The target was the cytochrome c oxidase copper chaperone from leotiomyceta, a protein that helps deliver copper to that respiratory enzyme.

Target sequence: MRSTAPAAPAPIQAVASPNADTTSKPKPCCVCKDEKSVRDECMLMSKAANPEEDCQTTIQQYRACMETFGFKV

The binder was a nanobody of 121 residues, numbered here sequentially rather than by an antibody scheme.

Starting sequence: QVQLVESGGGLVQAGGSLRLSCAASGYTDSIGIMGWFRQAPGKEREGVAAMYTDDGKALYADSVKGRFTISRDKGKNTVYLQMDSLKPEDTATYYCAAFDEDYGNYKEPHWGQGTQVTVSS

Predicted starting complex, target first:
């Protein structure tokens, strides 16, 4: 049995292939800002004994977004 | 190398207001978030408000939303915490904190010395 994963919208890779406009590669500062904000709010404001466990969903969402740009966080 | 200097604490009656200031100096180019934490006697330190240094986006604890406002002096590394509608439960030592840019893990921030806020009923 398989879950149907909705793939909408297909992410147009926001930036070019590895050898296109090489001088315009995105930087960590400048991508996934919404996901980073949600993670940061959870981590900074958590009252749990282990904020990292409490915030795991937001951590993974930010990590997944950054991985699409080639950054490991 | 980063120094944080806080001011503005004091004693105020419930319902009153205070404004805290925190000036950062020294090697500040790597700071990505500045904010406020507080610790009451016998309790853990907790986050209150924070602001991104690049675009000024603010984050708040649920317990202070609508009552506290973080702001900054653009062009200077100074943040403010306007505290309105103060309650006795807001009594704590308030600490300024500055976090270096860190996309992976949270490192220990730079801490200020703390300023006491006491709200009497």
């Amino acid at each position: 049995m398989r879950s149907t994963a909705p793939a909408a919208p297909a992410p147009i890779q926001a930036v070019a292939s590895p050898n296109a406009d090489t001088t315009s590669k995105p930087k960590p500062c400048c991508v996934c800002k919404d996901e980073k904000s949600v993670r940061d709010e959870c981590m900074l404001m958590s009252k749990a004994a282990n904020p990292e466990e409490d915030c795991q969903t937001t951590i993974q969402q930010y990590r997944a977004c950054m991985e699409t740009f080639g950054f490991k966080v | 190398q980063v120094q944080l200097v806080e001011s503005g604490g004091g004693l105020v009656q419930a319902g009153g207001s205070l404004r805290l200031s925190c000036a950062a100096s020294g090697y500040t180019d790597s700071i990505g978030i500045m904010g406020w934490f507080r610790q009451a006697p016998g309790k853990e330190r907790e986050g209150v408000a924070a602001m991104y240094t690049d675009d000024g986006k603010a984050l708040y604890a649920d317990s202070v939303k609508g009552r506290f406002t973080i702001s900054r002096d653009k062009g200077k590394n100074t943040v403010y915490l306007q505290m309105d509608s103060l309650k006795p439960e807001d009594t704590a030592t308030y600490y300024c904190a500055a976090f270096d840019e860190d996309y992976g893990n949270y490192k220990e921030p730079h801490w200020g010395q703390g300023t006491q806020v006491t709200v009497s009923s």

The site lay mainly on a helical stretch of the target, where the charged Lys33, Lys36, Arg39, Asp40 and Glu41 led on to the nonpolar Leu44 and Met45, with loops on either side. The starting nanobody met it with all three CDR loops and the framework residue Glu46. All structures were modeled, and every statement about binding is a prediction computed from them, not a measurement.

## Design 1: Tyr52Phe

With Tyr52Phe in CDR2, predicted binding was weaker. The tyrosine had both packed against the target's Asp40 and hydrogen-bonded to it. Phenylalanine, lacking the hydroxyl, only packed. The pose shifted and the salt bridges to target Lys33 and Lys47 were lost, suggesting that the hydroxyl helped to position the binder.

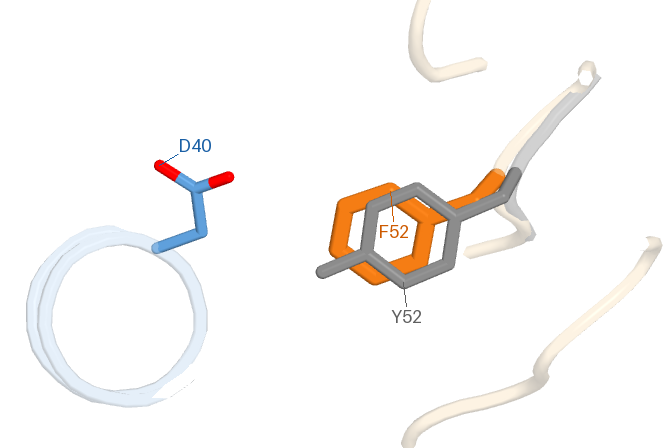
Tyr52Phe beside target Asp40, with the old binder laid onto the new pose, the old side chain in gray, the new in orange and target residues in blue. In every panel, a dashed line is a polar contact in that particular model; the text goes by what most predictions agree on, which may be fewer bonds.

## Design 2: Ile33Leu

Ile33Leu in CDR1 was predicted to stabilize the complex. Isoleucine had rested on target Asp40 and Leu44, whereas leucine only grazed Leu44. Elsewhere, the backbone of binder Tyr60 gained a hydrogen bond to target Glu41, and binder Ala61 settled against target Met45. Moving the side chain's branch point may have let the framework sit closer. This became the best design so far.

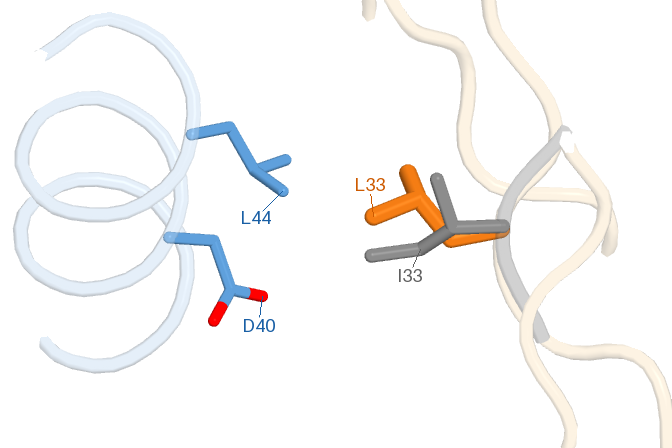
Ile33Leu with target Asp40 and Leu44.

## Design 3: Tyr52His + Asp54Glu + Asn105Ser

Tyr52His + Asp54Glu + Asn105Ser made predicted binding much weaker, and no reliable pose emerged. In the best design so far, Tyr52 lay against target Ser37 and Asp40, Asp54 formed a salt bridge with target Lys33, and Asn105 hydrogen-bonded to target Arg39. Each swap changed the reach of a polar group, but their effects could not be separated.

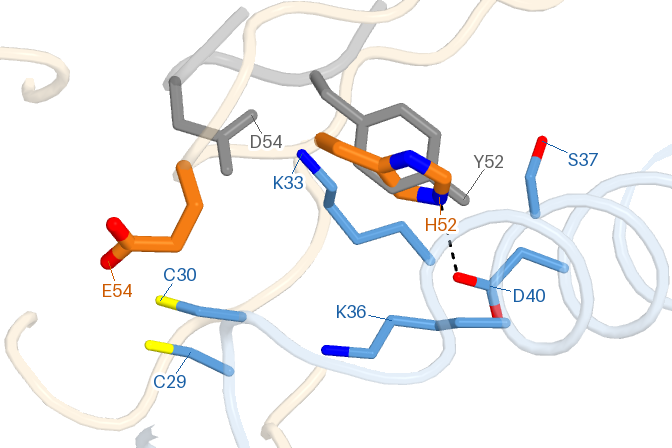
Tyr52His + Asp54Glu near target Lys33, Lys36, Ser37 and Asp40.

## Design 4: Tyr52Leu

Tyr52Leu was predicted to destabilize the complex severely, leaving the binder's placement uncertain. Leucine offered neither a flat ring to lay against target Ser37 and Asp40 nor a hydrogen-bond donor for the carboxylate. Nonpolar bulk alone seemed insufficient here.

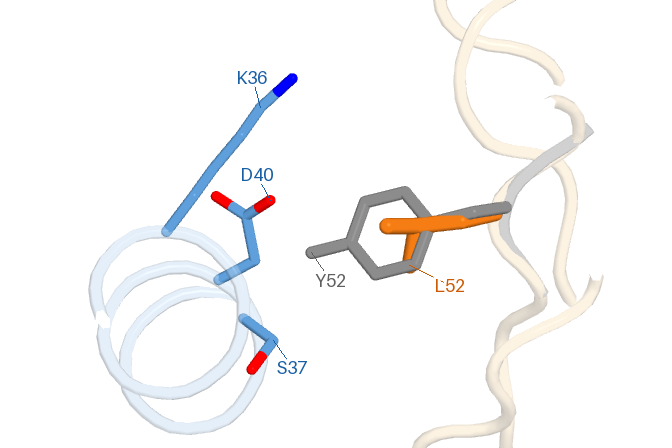
Tyr52Leu laid onto the earlier design's pose, with target Lys36, Ser37 and Asp40.

## Design 5: Tyr52Gly

Predicted binding fell sharply with Tyr52Gly. Removing the side chain erased the packing on target Ser37 and Asp40 along with the hydrogen bond. Glycine made no lasting contact with the target, and the nanobody adopted a different pose.

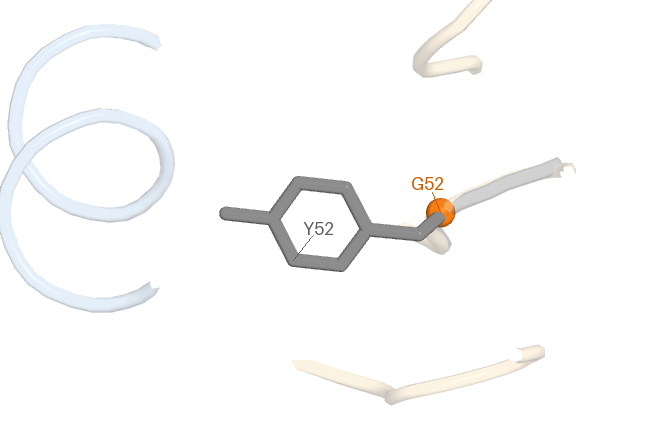
Tyr52Gly with the old binder laid onto the new pose and no target residue close enough to draw.

## Design 6: Tyr106Trp

Tyr106Trp in CDR3 gave weaker predicted binding. The larger ring spread over target Asp40, Met43 and Leu44 but gave up tyrosine's hydrogen bond to Asp40. In a shifted pose, binder Asp102 paired with target Arg39, while the framework contacts at Tyr60 and Ala61 disappeared, as did the salt bridge from binder Glu101 to target Lys36. The added bulk apparently cost more elsewhere than it gained locally.

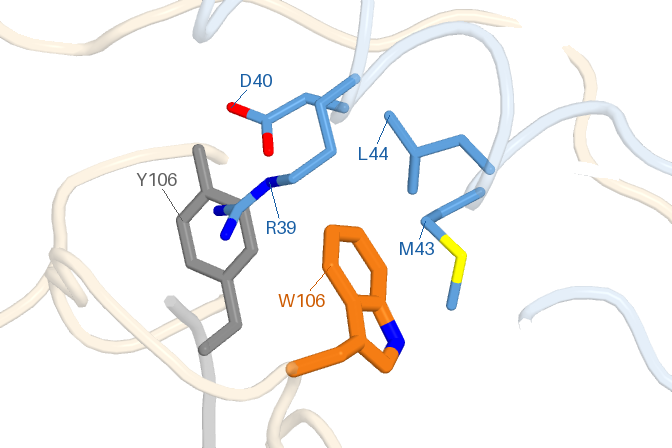
Tyr106Trp with target Arg39, Asp40, Met43 and Leu44, the old binder laid onto the new pose.

## Design 7: Tyr52Lys

Tyr52Lys was predicted to be strongly destabilizing and yielded no dependable pose. Lysine could in principle pair with target Asp40, but its flexible chain was probably a poor substitute for the rigid ring. It may also have brought positive charge too near the target's Lys33 and Lys36.

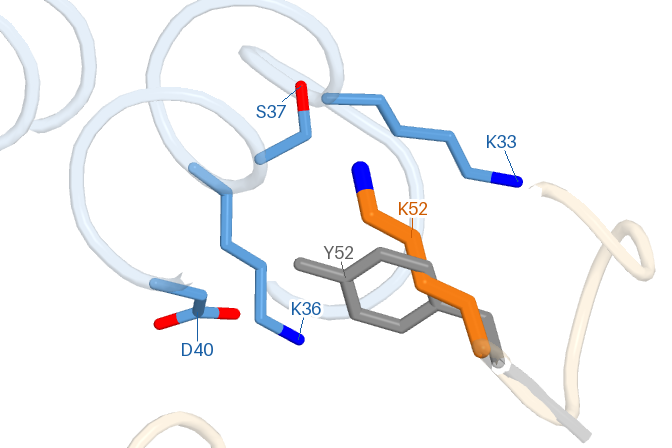
Tyr52Lys laid onto the earlier design's pose, with target Lys33, Lys36, Ser37 and Asp40.

## Design 8: Phe99Arg + Tyr103Phe + Gly104Asn

For Phe99Arg + Tyr103Phe + Gly104Asn, predicted binding was far weaker, and the model could not place the binder with confidence. Phe99 had covered target Leu44, Tyr103 had touched target Pro28 and Phe71, and the Gly104 backbone had hydrogen-bonded to target Arg39. A charge against leucine or the loss of glycine's flexibility could have been responsible, but no swap was isolated.

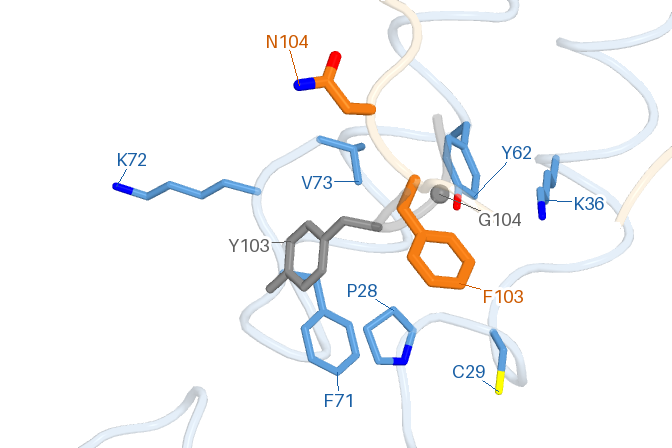
Tyr103Phe + Gly104Asn laid onto the earlier design's pose, near target Pro28, Lys36, Phe71 and Val73.

## Design 9: Leu59Asn

Leu59Asn in CDR2 greatly weakened predicted binding. Leucine had lain across target Ser37, Asp40 and Glu41. Asparagine hydrogen-bonded to Ser37 and still touched Glu41, and binder Lys65 gained a salt bridge to Glu41, but binder Tyr60 and Ala61 lost their contacts. Even on this polar surface, a well-fitting nonpolar side chain seemed worth more than the new polar bonds.

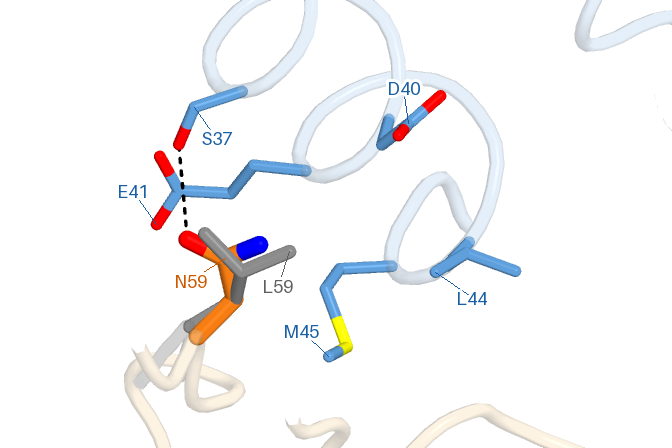
Leu59Asn with target Ser37, Asp40, Glu41, Leu44 and Met45.

## Design 10: Ser30Gly + Tyr103Asn + Tyr106Leu

Predicted binding was stronger with Ser30Gly + Tyr103Asn + Tyr106Leu. Binder position 30 had no stable target contact before or after. Asn103 traded packing on target Pro28 and Phe71 for a hydrogen bond to the backbone of target Lys72. Leu106 lost the hydrogen bond to target Asp40 but packed on both Asp40 and Leu44, and binder Lys57 lost its hydrogen bond to target Ser37.

Smaller CDR3 side chains may have fitted the site better, though no single swap could be credited. All three were carried forward in the best design so far.

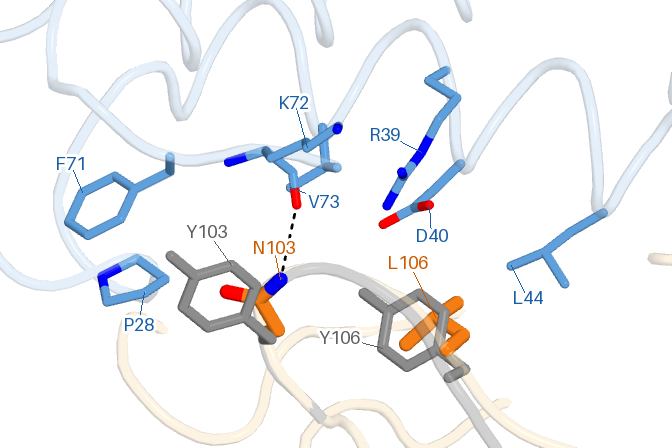
Tyr103Asn + Tyr106Leu with target Pro28, Asp40, Leu44, Phe71 and Lys72.

## Design 11: Tyr52Asn

Tyr52Asn was predicted to destabilize the complex markedly. Asparagine kept a hydrogen bond to target Asp40 but lost the ring's packing. The pose shifted, bringing binder Leu33 and Ala50 onto the helix while breaking the salt bridges to target Lys33 and Lys47. Taken with the phenylalanine result, this implied that the position needed ring and hydroxyl together.

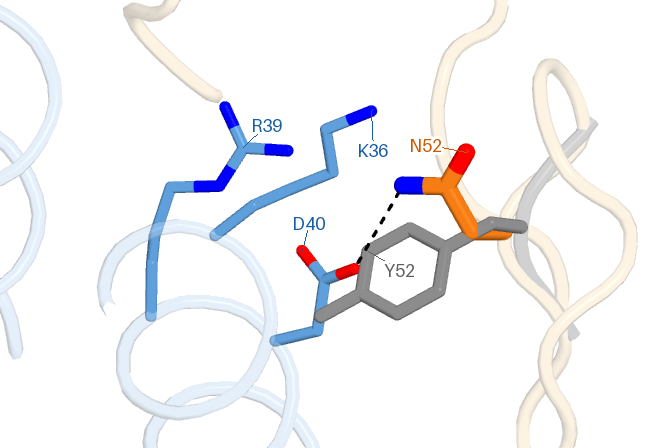
Tyr52Asn with target Lys36, Arg39 and Asp40, the old binder laid onto the new pose.

## Design 12: Gly32Ala

Gly32Ala in CDR1 strengthened predicted binding. Neither residue made a persistent contact with the target, so the contacts did not explain the gain. Alanine allows fewer backbone conformations than glycine and may have steadied the loop. The swap was kept in the best design so far.

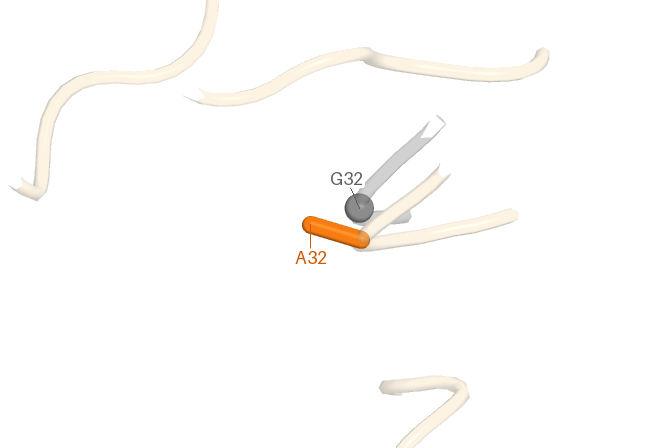
Gly32Ala, with no target residue close enough to draw.

## Design 13: Asn103Thr

Asn103Thr left predicted binding much weaker. Threonine abandoned the hydrogen bond to the target's Lys72 backbone, packing instead on target Pro28, Tyr62 and Met66 and bonding through its own backbone to target Arg39. Binder Glu101 lost its salt bridge, Tyr60 its hydrogen bond and Leu59 its contact with target Ser37. The branched side chain may have drawn CDR3 into a less suitable position.

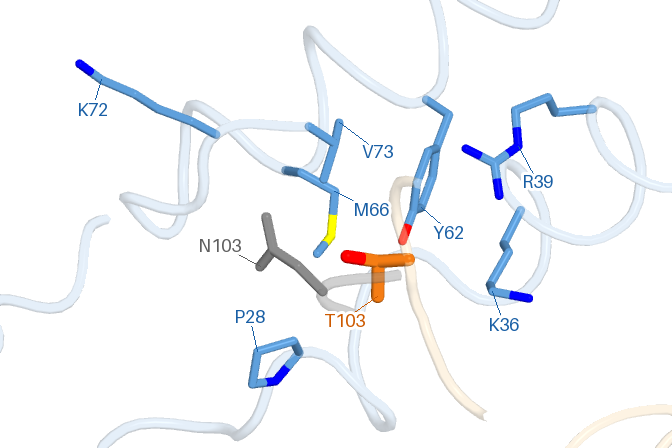
Asn103Thr with target Pro28, Arg39, Tyr62, Met66 and Lys72.

## Design 14: Lys57Asn + Asn103Phe + Gly104Trp

Lys57Asn + Asn103Phe + Gly104Trp was predicted to destabilize the complex greatly. Asn57 only brushed target Ser37, where lysine had packed. Phe103 left target Lys72 for Asp40 and Leu44, and Trp104 skimmed target Arg39 and Val73 without glycine's backbone hydrogen bond. Binder Tyr60, Glu101 and Asn105 also lost their polar contacts. The bulky rings probably rearranged CDR3, although each swap's share was unknown.

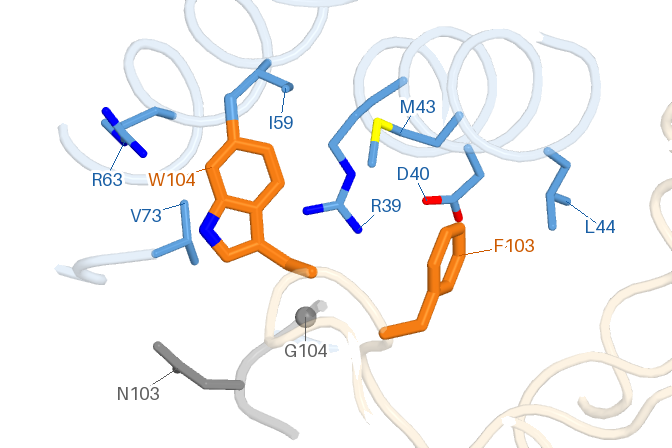
Asn103Phe + Gly104Trp with target Arg39, Asp40, Leu44 and Val73, the old binder laid onto the new pose.

## Design 15: Glu101Asp

Glu101Asp left predicted binding essentially unchanged. The shorter acid still formed the salt bridge to target Lys36, suggesting that charge mattered more than length. Binder Asn103 lost its hydrogen bond to target Lys72 at no evident cost, so that bond alone was unlikely to explain the threonine result. Glu101 was retained.

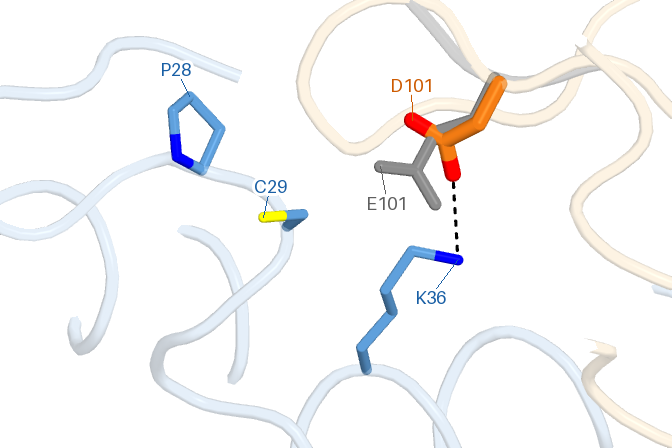
Glu101Asp with target Pro28, Cys29 and Lys36.

## Design 16: Phe99Tyr

With Phe99Tyr, predicted binding stayed about the same. Either ring packed on target Leu44, and binder Leu33 now did so too. The added hydroxyl found no target partner and appeared merely to be tolerated. Phe99 was kept.

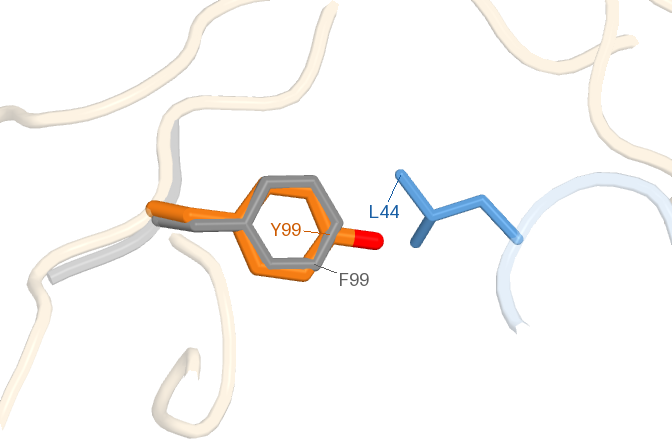
Phe99Tyr with target Leu44.

## Design 17: Gly104Pro

Gly104Pro caused a large drop in predicted binding. The backbone hydrogen bond to target Arg39 survived, but the neighboring binder residues Glu101, Asn103 and Asn105 lost their bonds to target Lys36, Lys72 and Arg39, respectively. Proline's ring restricts the backbone and probably prevented a loop shape that glycine allowed.

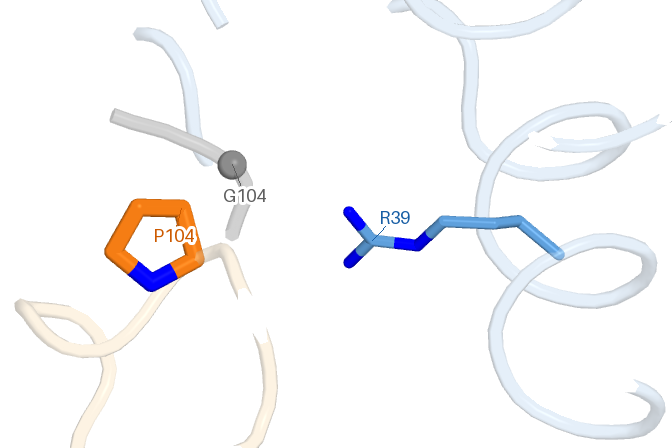
Gly104Pro with target Arg39, the old binder laid onto the new pose.

## What the target wanted

The best design overall was design 12, carrying Ser30Gly + Gly32Ala + Ile33Leu + Tyr103Asn + Tyr106Leu. Its predicted binding was much stronger than at the start, and its interface was modeled with confidence.

Final sequence: QVQLVESGGGLVQAGGSLRLSCAASGYTDGIALMGWFRQAPGKEREGVAAMYTDDGKALYADSVKGRFTISRDKGKNTVYLQMDSLKPEDTATYYCAAFDEDNGNLKEPHWGQGTQVTVSS

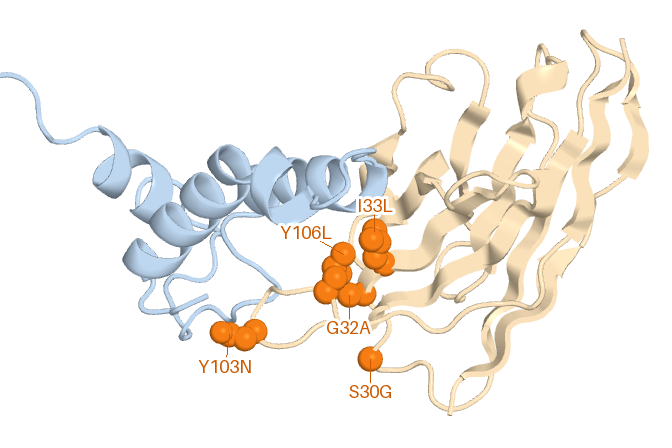
The final complex, with the target in pale blue, the binder in pale orange and the side chains that differ from the start as orange spheres.

The predictions favored a binder centered on the target's Asp40 and Leu44. Binder position 52 needed tyrosine, which supplied both packing and a hydrogen bond to Asp40, and position 59 did better with leucine than with asparagine. Binder Phe37, Leu106 and an aromatic ring at 99 covered Leu44, while framework Tyr60 and Ala61 met target Glu41 and Met45. In CDR1, leucine at 33 and alanine at 32 were preferred despite little direct contact.

Around this core, the binder's acids faced the target's lysines: Asp54 and Asp55 at Lys33, Glu46 at Lys47, and either Glu or Asp at position 101 at Lys36. In CDR3, the favored arrangement had Asn103 reaching the target's Lys72 backbone, with Gly104 and Asn105 holding target Arg39.

The predictions argued against replacing the binder's Tyr52 or Gly104, and against asparagine at 59, threonine at 103 and tryptophan at 106. New local contacts were generally a poor trade when they came with the loss of the surrounding salt bridges or framework contacts.